# A minibinder on the surface of uroporphyrinogen-III decarboxylase

The binder covers a largely hydrophobic surface of uroporphyrinogen-III decarboxylase from Oceanobacillus polygoni: an accessible β-strand, with helices on one side and further strands and loops on the other. All structures and binding outcomes here come from computation, not measurement.

Target sequence: MDMKENPALFKQALDVITETTVNFVEANVNADVDGFFFATQCATTELLTEEECKEFGVSYDLKVIESYNQATFLNIAHMHGDRIMFDLIEKYPVNVLNWHDRWVSPSLAEARSKTDKCLLGGIRELVAP

Starting binder, 63 residues: GPPFRPPTPEELKEMLNQLPPIFKEAAEKGKTIALLVVFGDDPEDSRVFEVDYDKDGNVIEVR

Folding the sequences together gives this model.
């Protein structure tokens, strides 16, 4: 879908996806799930540009997270890609931030200076090709 | 870089064992917790994992 040619249609599609995801999440909260590992849409310039992430991705991510985060004690936001938008995602209402710190910036040390949230980096054996 | 796909049970086990003790206290003695992985917009990539903890807060198994 070309966002420049029809941004209203693109936003409408994201709203449908968001509603579907929220319904799925809420059903699992009602089934007493204890935590979430959530792969954010505001992940990387491979999927969304920074402007697209701010305009579309953040609102999707927040709607999903806010549907569960007050009911669960372990809330992990996962950021994937070659360049992650850490400064946007570290502000999300979660308690754990997860990304492949050995492959992409920031490092764990850099991230520690930016946030008080729990930092969960990549594990060598888990990320091996 | 790493593939964009849901974590495996083994990957989850290793990640969860890195968490600070405060999260392990919530998983108290012999408790199984349910962790929902939400990945992409395809329901087949999202699923619930059950996580078993030992008395010391270490993850024994993810299933």
């Amino acid at each position: 879908m070309d966002m420049k040619e029809n941004p209203a249609l693109f936003k409408q599609a994201l709203d449908v996806i968001t509603e579907t995801t929220v319904n799925f999440v809420e059903a699992n909260v009602n089934a007493d799930v204890d935590g979430f590992f959530f792969a954010t849409q505001c992940a990387t310039t491979e999927l969304l540009t920074e402007e697209e992430c701010k305009e579309f991705g953040v609102s999707y991510d927040l709607k999903v997270i806010e549907s569960y985060n007050q009911a669960t004690f372990l809330n992990i936001a996962h950021m994937h890609g070659d360049r992650i938008m850490f400064d946007l995602i570290e502000k999300y209402p979660v308690n754990v931030l997860n990304w492949h710190d050995r492959w992409v910036s920031p490092s764990l040390a850099e991230a520690r200076s930016k946030t008080d949230k729990c930092l969960l980096g990549g594990i060598r054996e888990l990320v091996a090709p | 870089g790493p593939p964009f796909r849901p974590p495996t049970p083994e990957e989850l086990k290793e990640m969860l064992n890195q968490l600070p003790p405060i999260f392990k206290e919530a998983a108290e003695k012999g408790k199984t917790i349910a962790l929902l992985v939400v990945f992409g917009d395809d329901p087949e990539d999202s699923r619930v994992f059950e996580v078993d903890y030992d008395k010391d807060g270490n993850v024994i198994e993810v299933r």

Each step mutates the baseline, the best binder so far.

## The paired strand and its flanks

Step 1. With phenylalanine in place of Pro3, glutamate in place of Gln18 and leucine in place of Phe23, how well is the binder predicted to bind?

Result: Far less well than before. Phe3 gains a backbone hydrogen bond to target His80, and Glu18 stays against target Leu120. Leu23, however, loses the ring's contacts with target Leu74, Asn95, Val96 and Cys118, a plausible cause that this step does not isolate.

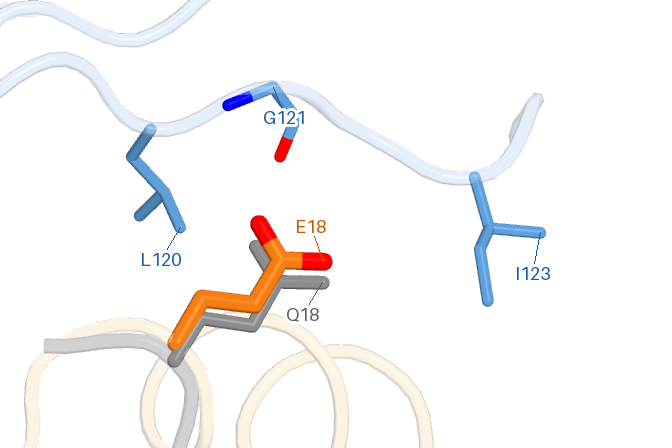
Glutamate (new, orange) in place of Gln18 (old, gray), with target Leu120, Gly121 and Ile123 in blue. These views use one predicted model apiece and draw its polar contacts as dashes; the text counts only contacts that most of the models share.

Step 2. Does leucine in place of Val38 give the target a stronger predicted partner?

Result: No, about an equivalent one, so valine stays. Leucine keeps the backbone pairing and the contacts with target Phe36 and Phe38, and also reaches target Thr21 and Phe24. There appears to be spare room here.

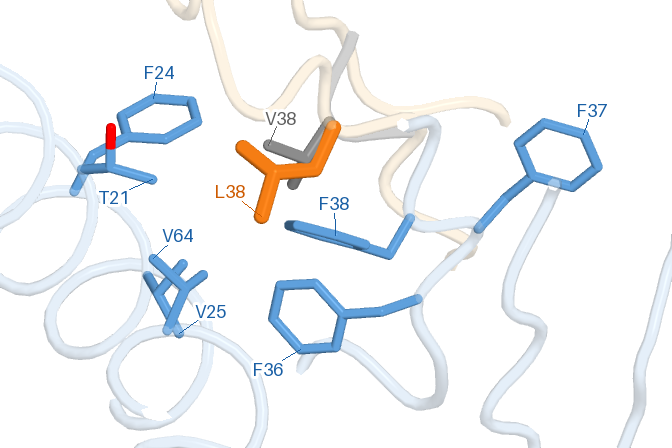
Leucine in place of Val38, with target Thr21, Phe24, Phe36 and Phe38.

Step 3. Do glutamine in place of Gly1, tryptophan in place of Pro7 and leucine in place of Ile33 make a weaker predicted binder?

Result: Yes, a weaker one. Gln1 adds a backbone hydrogen bond to target Asp82, Trp7 reaches target Ile123 as well as Phe37, and Leu33 keeps isoleucine's partners. Binder Phe39 leaves target Ala39, but no single cause stands out.

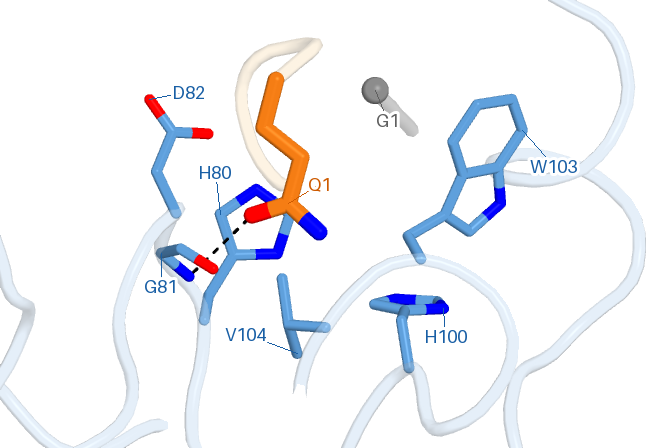
Glutamine in place of Gly1, with target His80, Gly81 and Asp82.

Step 4. Would you expect tyrosine in place of Phe4, isoleucine in place of Leu12 and tryptophan in place of Phe23 to loosen the binder's hold?

Result: Yes, the predicted hold loosens greatly. Tyr4 adds contact with target His78, while Ile12 loses a faint touch on target Phe37. Trp23 meets target Phe73 and Leu74 but leaves Asn95, Val96 and Cys118. The larger ring may fit poorly, though the other mutations could contribute.

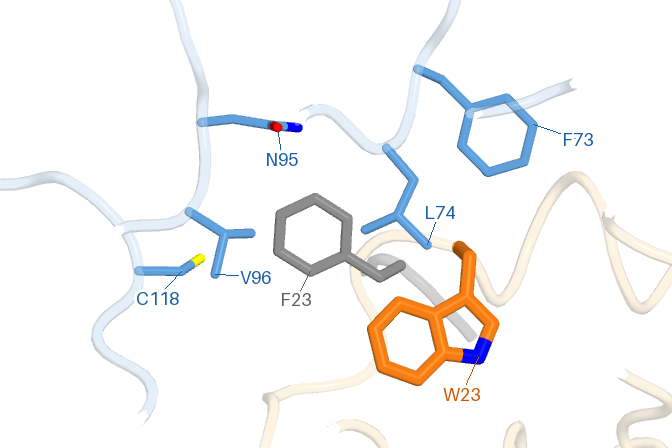
Tryptophan in place of Phe23, with target Phe73, Leu74, Val96 and Cys118.

Step 5. Is lysine in place of Ala34 expected to raise or lower binding?

Result: Neither; predicted binding is about unchanged, and alanine stays. Both residues touch target Val33 and form backbone hydrogen bonds with target Asp34 and Gly35. The backbone seems to do the work in this pose.

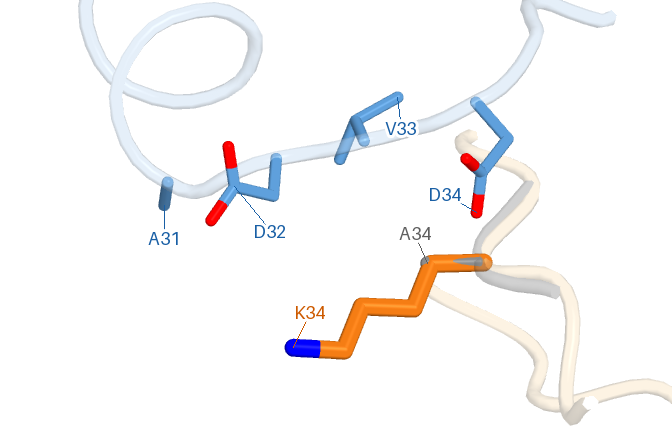
Lysine in place of Ala34, with target Asp32, Val33 and Asp34.

## The first helix, mid-strand and N-terminus

Step 6. With valine in place of Met15, how well is the binder predicted to bind?

Result: Far less well. Methionine extends from the binder's first helix to target Phe37, Leu120 and Ile123. Valine keeps the latter two but misses Phe37, as binder Pro7 now does too. The site appears to need length as well as hydrophobicity.

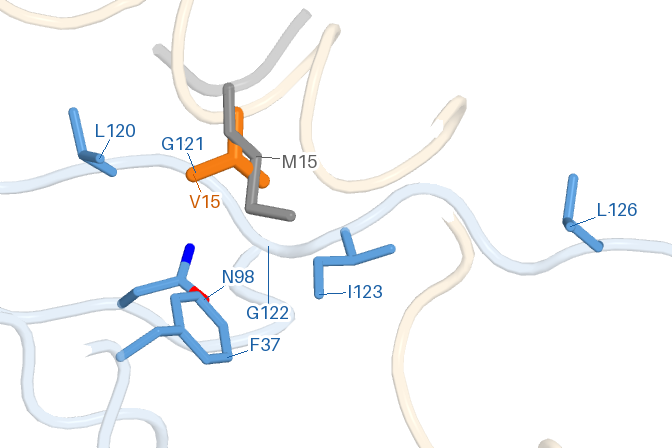
Valine in place of Met15, with target Phe37, Leu120 and Ile123.

Step 7. Does threonine in place of Leu36 give the target a stronger predicted partner?

Result: No, a weaker one. Threonine retains leucine's contacts with target Phe24, Asn28 and Phe36 and adds a hydrogen bond to Asn28. That bond probably cannot make up for having less nonpolar surface against the aromatic rings.

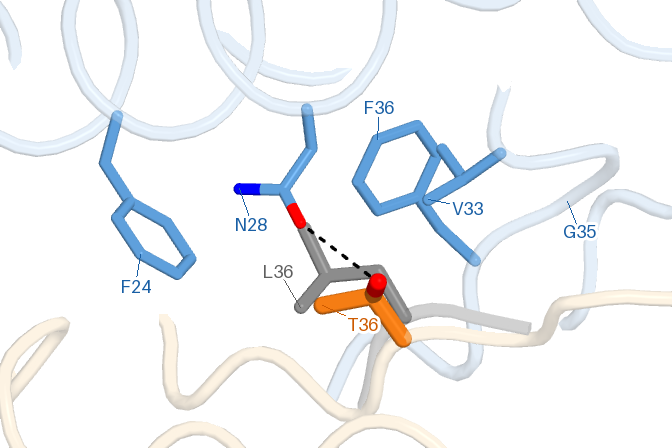
Threonine in place of Leu36, with target Phe24, Asn28 and Phe36.

Step 8. Does histidine in place of Gly1 make a weaker predicted binder?

Result: Yes, a weaker one. Glycine only grazes target Asp82, whereas histidine hydrogen-bonds to it and rests on target Gly81. Meanwhile, binder Pro2 leaves target His100 and Trp103, and binder Pro7 leaves target Phe37. Rearranging the loop may cost more than the new bond returns.

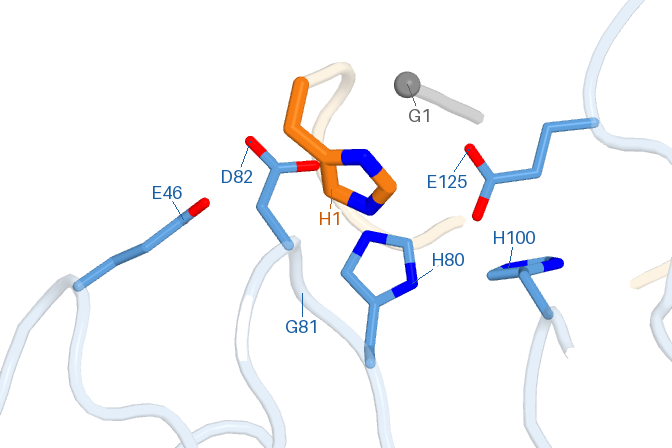
Histidine in place of Gly1, with target Gly81, Asp82 and His100.

Step 9. Would you expect leucine in place of Gln18 to loosen the hold?

Result: Yes, the modelled hold loosens. Either side chain lies against target Leu120, so the greasier one gains no new partner. Binder Leu19 loses target Leu74 and binder Phe23 loses target Asn95, suggesting disturbed packing nearby.

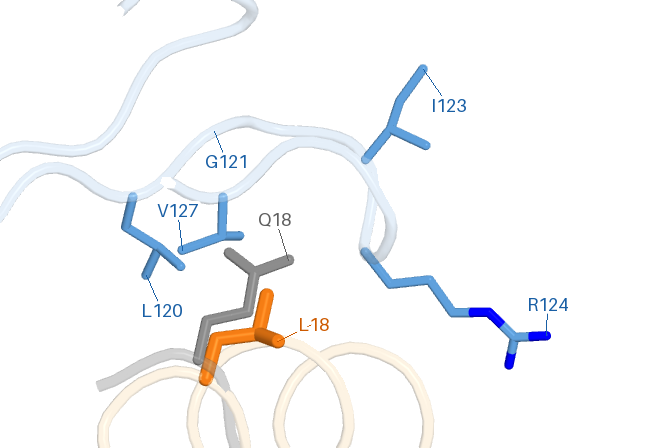
Leucine in place of Gln18, with target Leu120 and Ile123.

Step 10. Is aspartate in place of Glu11 expected to raise or lower binding?

Result: Lower it, by the prediction. Neither residue has a steady partner on the target, so direct contacts do not explain this. Aspartate suits helices less well than glutamate, which might unsettle the first helix.

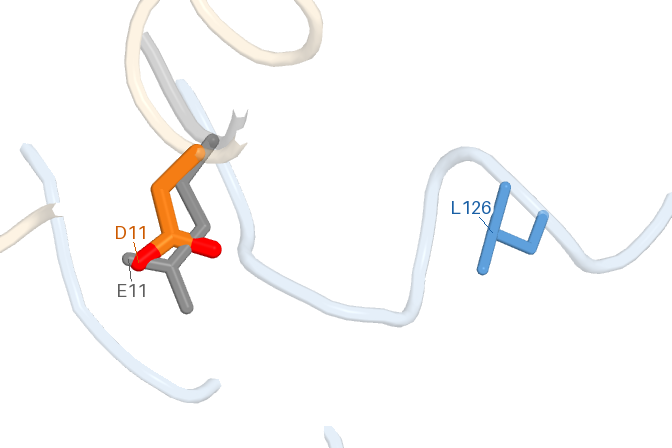
Aspartate in place of Glu11, with target Leu126.

## The loops at either end of the strand

Step 11. With leucine in place of Val38, leucine in place of Pro43 and isoleucine in place of Val51, how well is the binder predicted to bind?

Result: Better than before, and all three mutations enter the baseline. Pro43 has no steady contact, but Leu43 reaches from its loop to Thr20, Thr21 and Phe24 on a target helix. Leu38 keeps its backbone pairing and target Phe38, while position 51 makes no lasting contact either way. Since Leu38 alone is neutral, Leu43 is the likeliest contributor, though it is never tested separately.

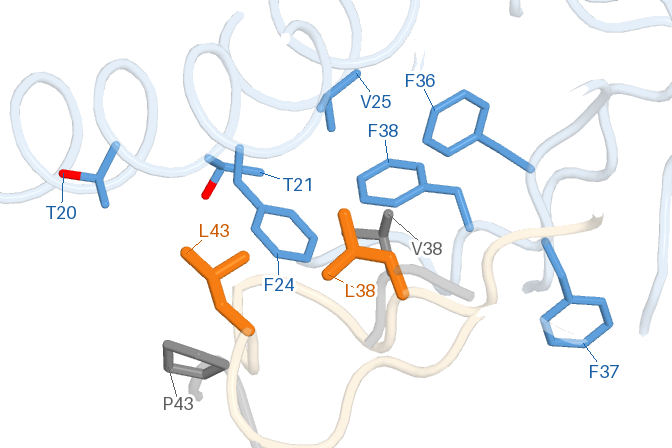
Leucines in place of Val38 and Pro43, with target Thr20, Thr21, Phe24 and Phe38.

Step 12. Does proline in place of Ile33 give the target a stronger predicted partner?

Result: Yes, a stronger one, which becomes the baseline. Isoleucine rests on target Asp34 and Phe73, while proline merely brushes Asp34. But the pose shifts, and the binder's strand pairing slides by one residue. Binder Leu35 takes over from Ala34, Val37 from Leu36, and Phe39 from Leu38.

Binder Phe39 now sits among target Thr21, Phe24, Val25, Phe36, Phe38, Val64 and Tyr68. Proline's restricted backbone may favor this new register, and filling the pocket with an aromatic ring probably explains the gain.

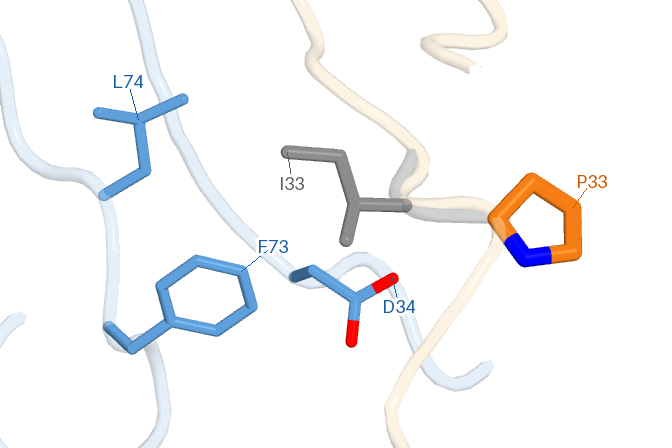
Proline in place of Ile33, with target Asp34, Phe73 and Leu74.

## The helical patch and both faces of the strand

Step 13. Do isoleucine in place of Gln18, lysine in place of Leu19 and leucine in place of Ala26 make a weaker predicted binder?

Result: Yes, a much weaker one. Ile18 adds target Cys118 and Leu26 stays on target Phe73, but Lys19 gives up leucine's packing against target Val96 and Leu120. A charge probably suits that nonpolar patch badly, although the three effects cannot be separated.

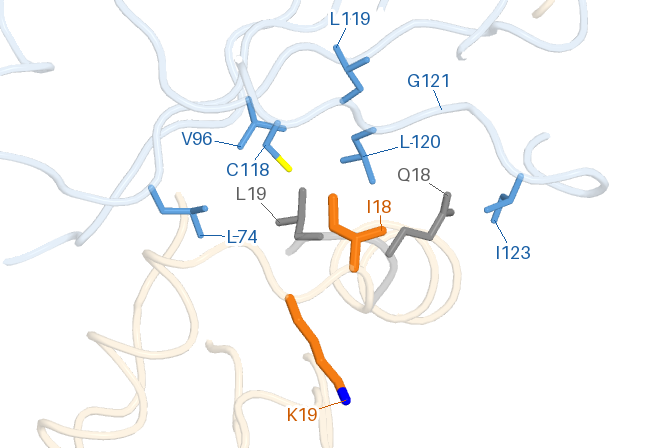
Isoleucine in place of Gln18 and lysine in place of Leu19, with target Val96, Cys118 and Leu120.

Step 14. Would you expect asparagine in place of Ala34, alanine in place of Val37 and valine in place of Leu38 to loosen the hold?

Result: Yes, it is predicted to loosen. Asn34 trades packing against target Asp34 and Phe73 for a backbone hydrogen bond, Ala37 falls short of target Phe24 and Asn28, and Val38 still touches target Phe37. Lost packing at binder position 34 or 37 could be responsible.

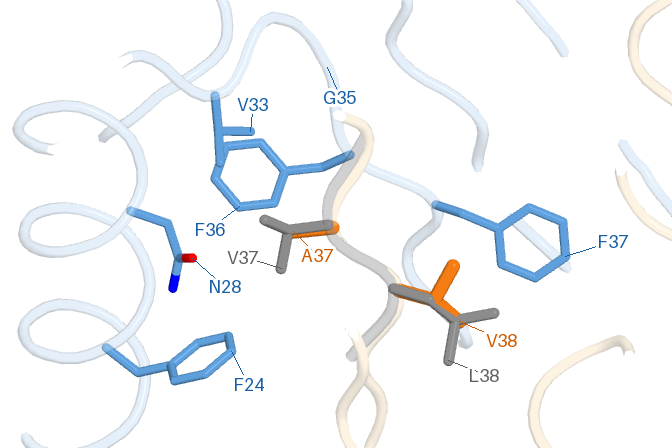
Alanine in place of Val37 and valine in place of Leu38, with target Phe24, Asn28 and Phe37.

Step 15. Is arginine in place of Ala34 expected to raise or lower binding?

Result: Lower it, as modelled. The pose shifts, and Arg34 leaves target Phe73 to pair its backbone with target Asp34 and Gly35, as in the original register. Lysine is tolerated in that register in step 5, so a long side chain may be costly here because it disfavors the newer one.

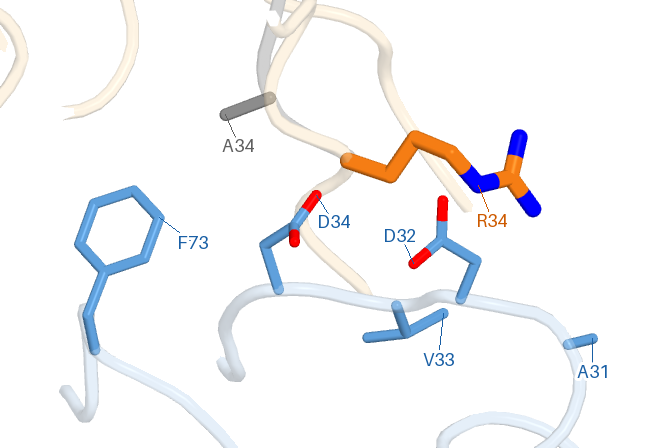
Arginine in place of Ala34, with target Val33, Asp34 and Phe73.

Step 16. With arginine in place of Glu14, glutamate in place of Leu35 and alanine in place of Phe39, how well is the binder predicted to bind?

Result: Far less well. No reliable placement emerges, so the new contacts are unknown. In the baseline, Glu14 skims target Ile123, Leu35 lies on target Val33, and Phe39 fills the aromatic pocket. Emptying that pocket and adding charge to the strand are both plausible causes.

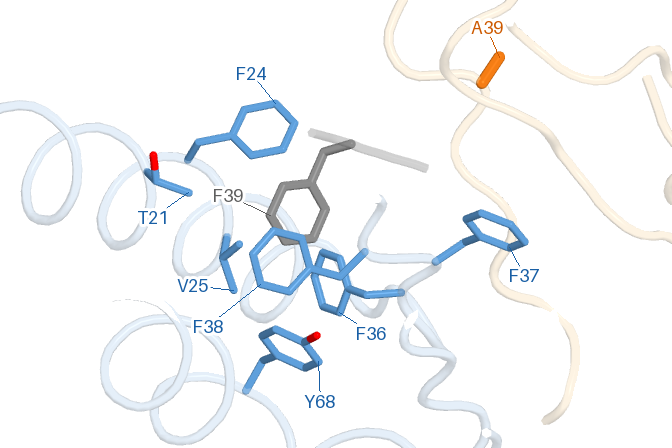
Alanine in place of Phe39, laid onto the baseline's pose, with target Phe24, Phe36, Phe38 and Tyr68.

Step 17. Do tyrosine in place of Phe4, proline in place of Met15 and methionine in place of Leu38 give the target a stronger predicted partner?

Result: No, a weaker one. Tyr4 hydrogen-bonds to target His80 but leaves target Phe37, Ala39 and His78. Pro15, a poor helix former, also loses target Phe37. The pose shifts, and Met38 enters the pocket that binder Phe39 fills in the baseline. Any of these changes could contribute.

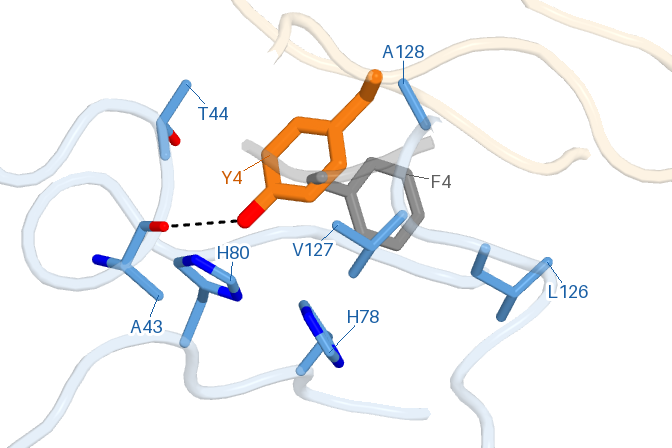
Tyrosine in place of Phe4, with target His78, His80 and Val127.

## The whole interface

The best design comes from step 12. It carries proline in place of Ile33, leucines in place of Val38 and Pro43, and isoleucine in place of Val51. It is predicted to bind far better than the start, with a confidently modelled interface.

Final sequence: GPPFRPPTPEELKEMLNQLPPIFKEAAEKGKTPALLVLFGDDLEDSRVFEIDYDKDGNVIEVR

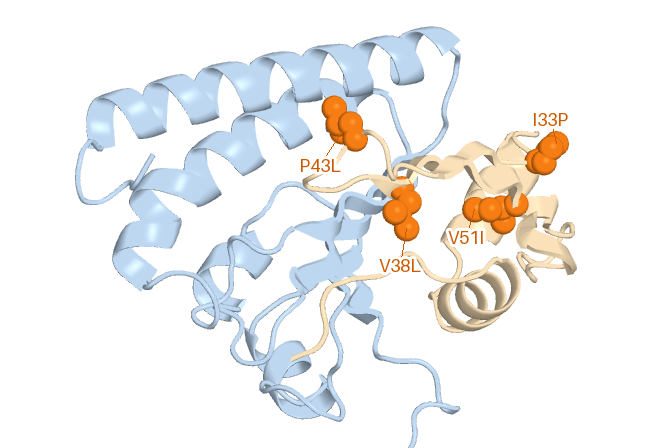
The final complex, with the target pale blue, the binder pale orange and side chains that differ from the start as orange spheres.

The predictions favor a binder strand whose positions 35, 37 and 39 pair with the target's backbone from Asp34 to Ala39. Proline at 33 and a small residue at 34 appear to support this register, which puts binder Phe39 in the aromatic pocket and binder Val37 against target Phe24. Leucine at 43 extends the hydrophobic cover along the target helix.

On the strand's other face, they favor a long nonpolar side chain at binder position 15 that reaches target Phe37. Binder Phe4, Leu19 and Phe23 also seem worth keeping, though that evidence comes from combined mutations. At the margins, binder Gly1, Glu11 and Gln18 fare better than the replacements tried.

The predictions argue against shortening or charging the binder's hydrophobic anchors, trading their packing for a hydrogen bond, or making mutations that pull Phe39 out of its pocket.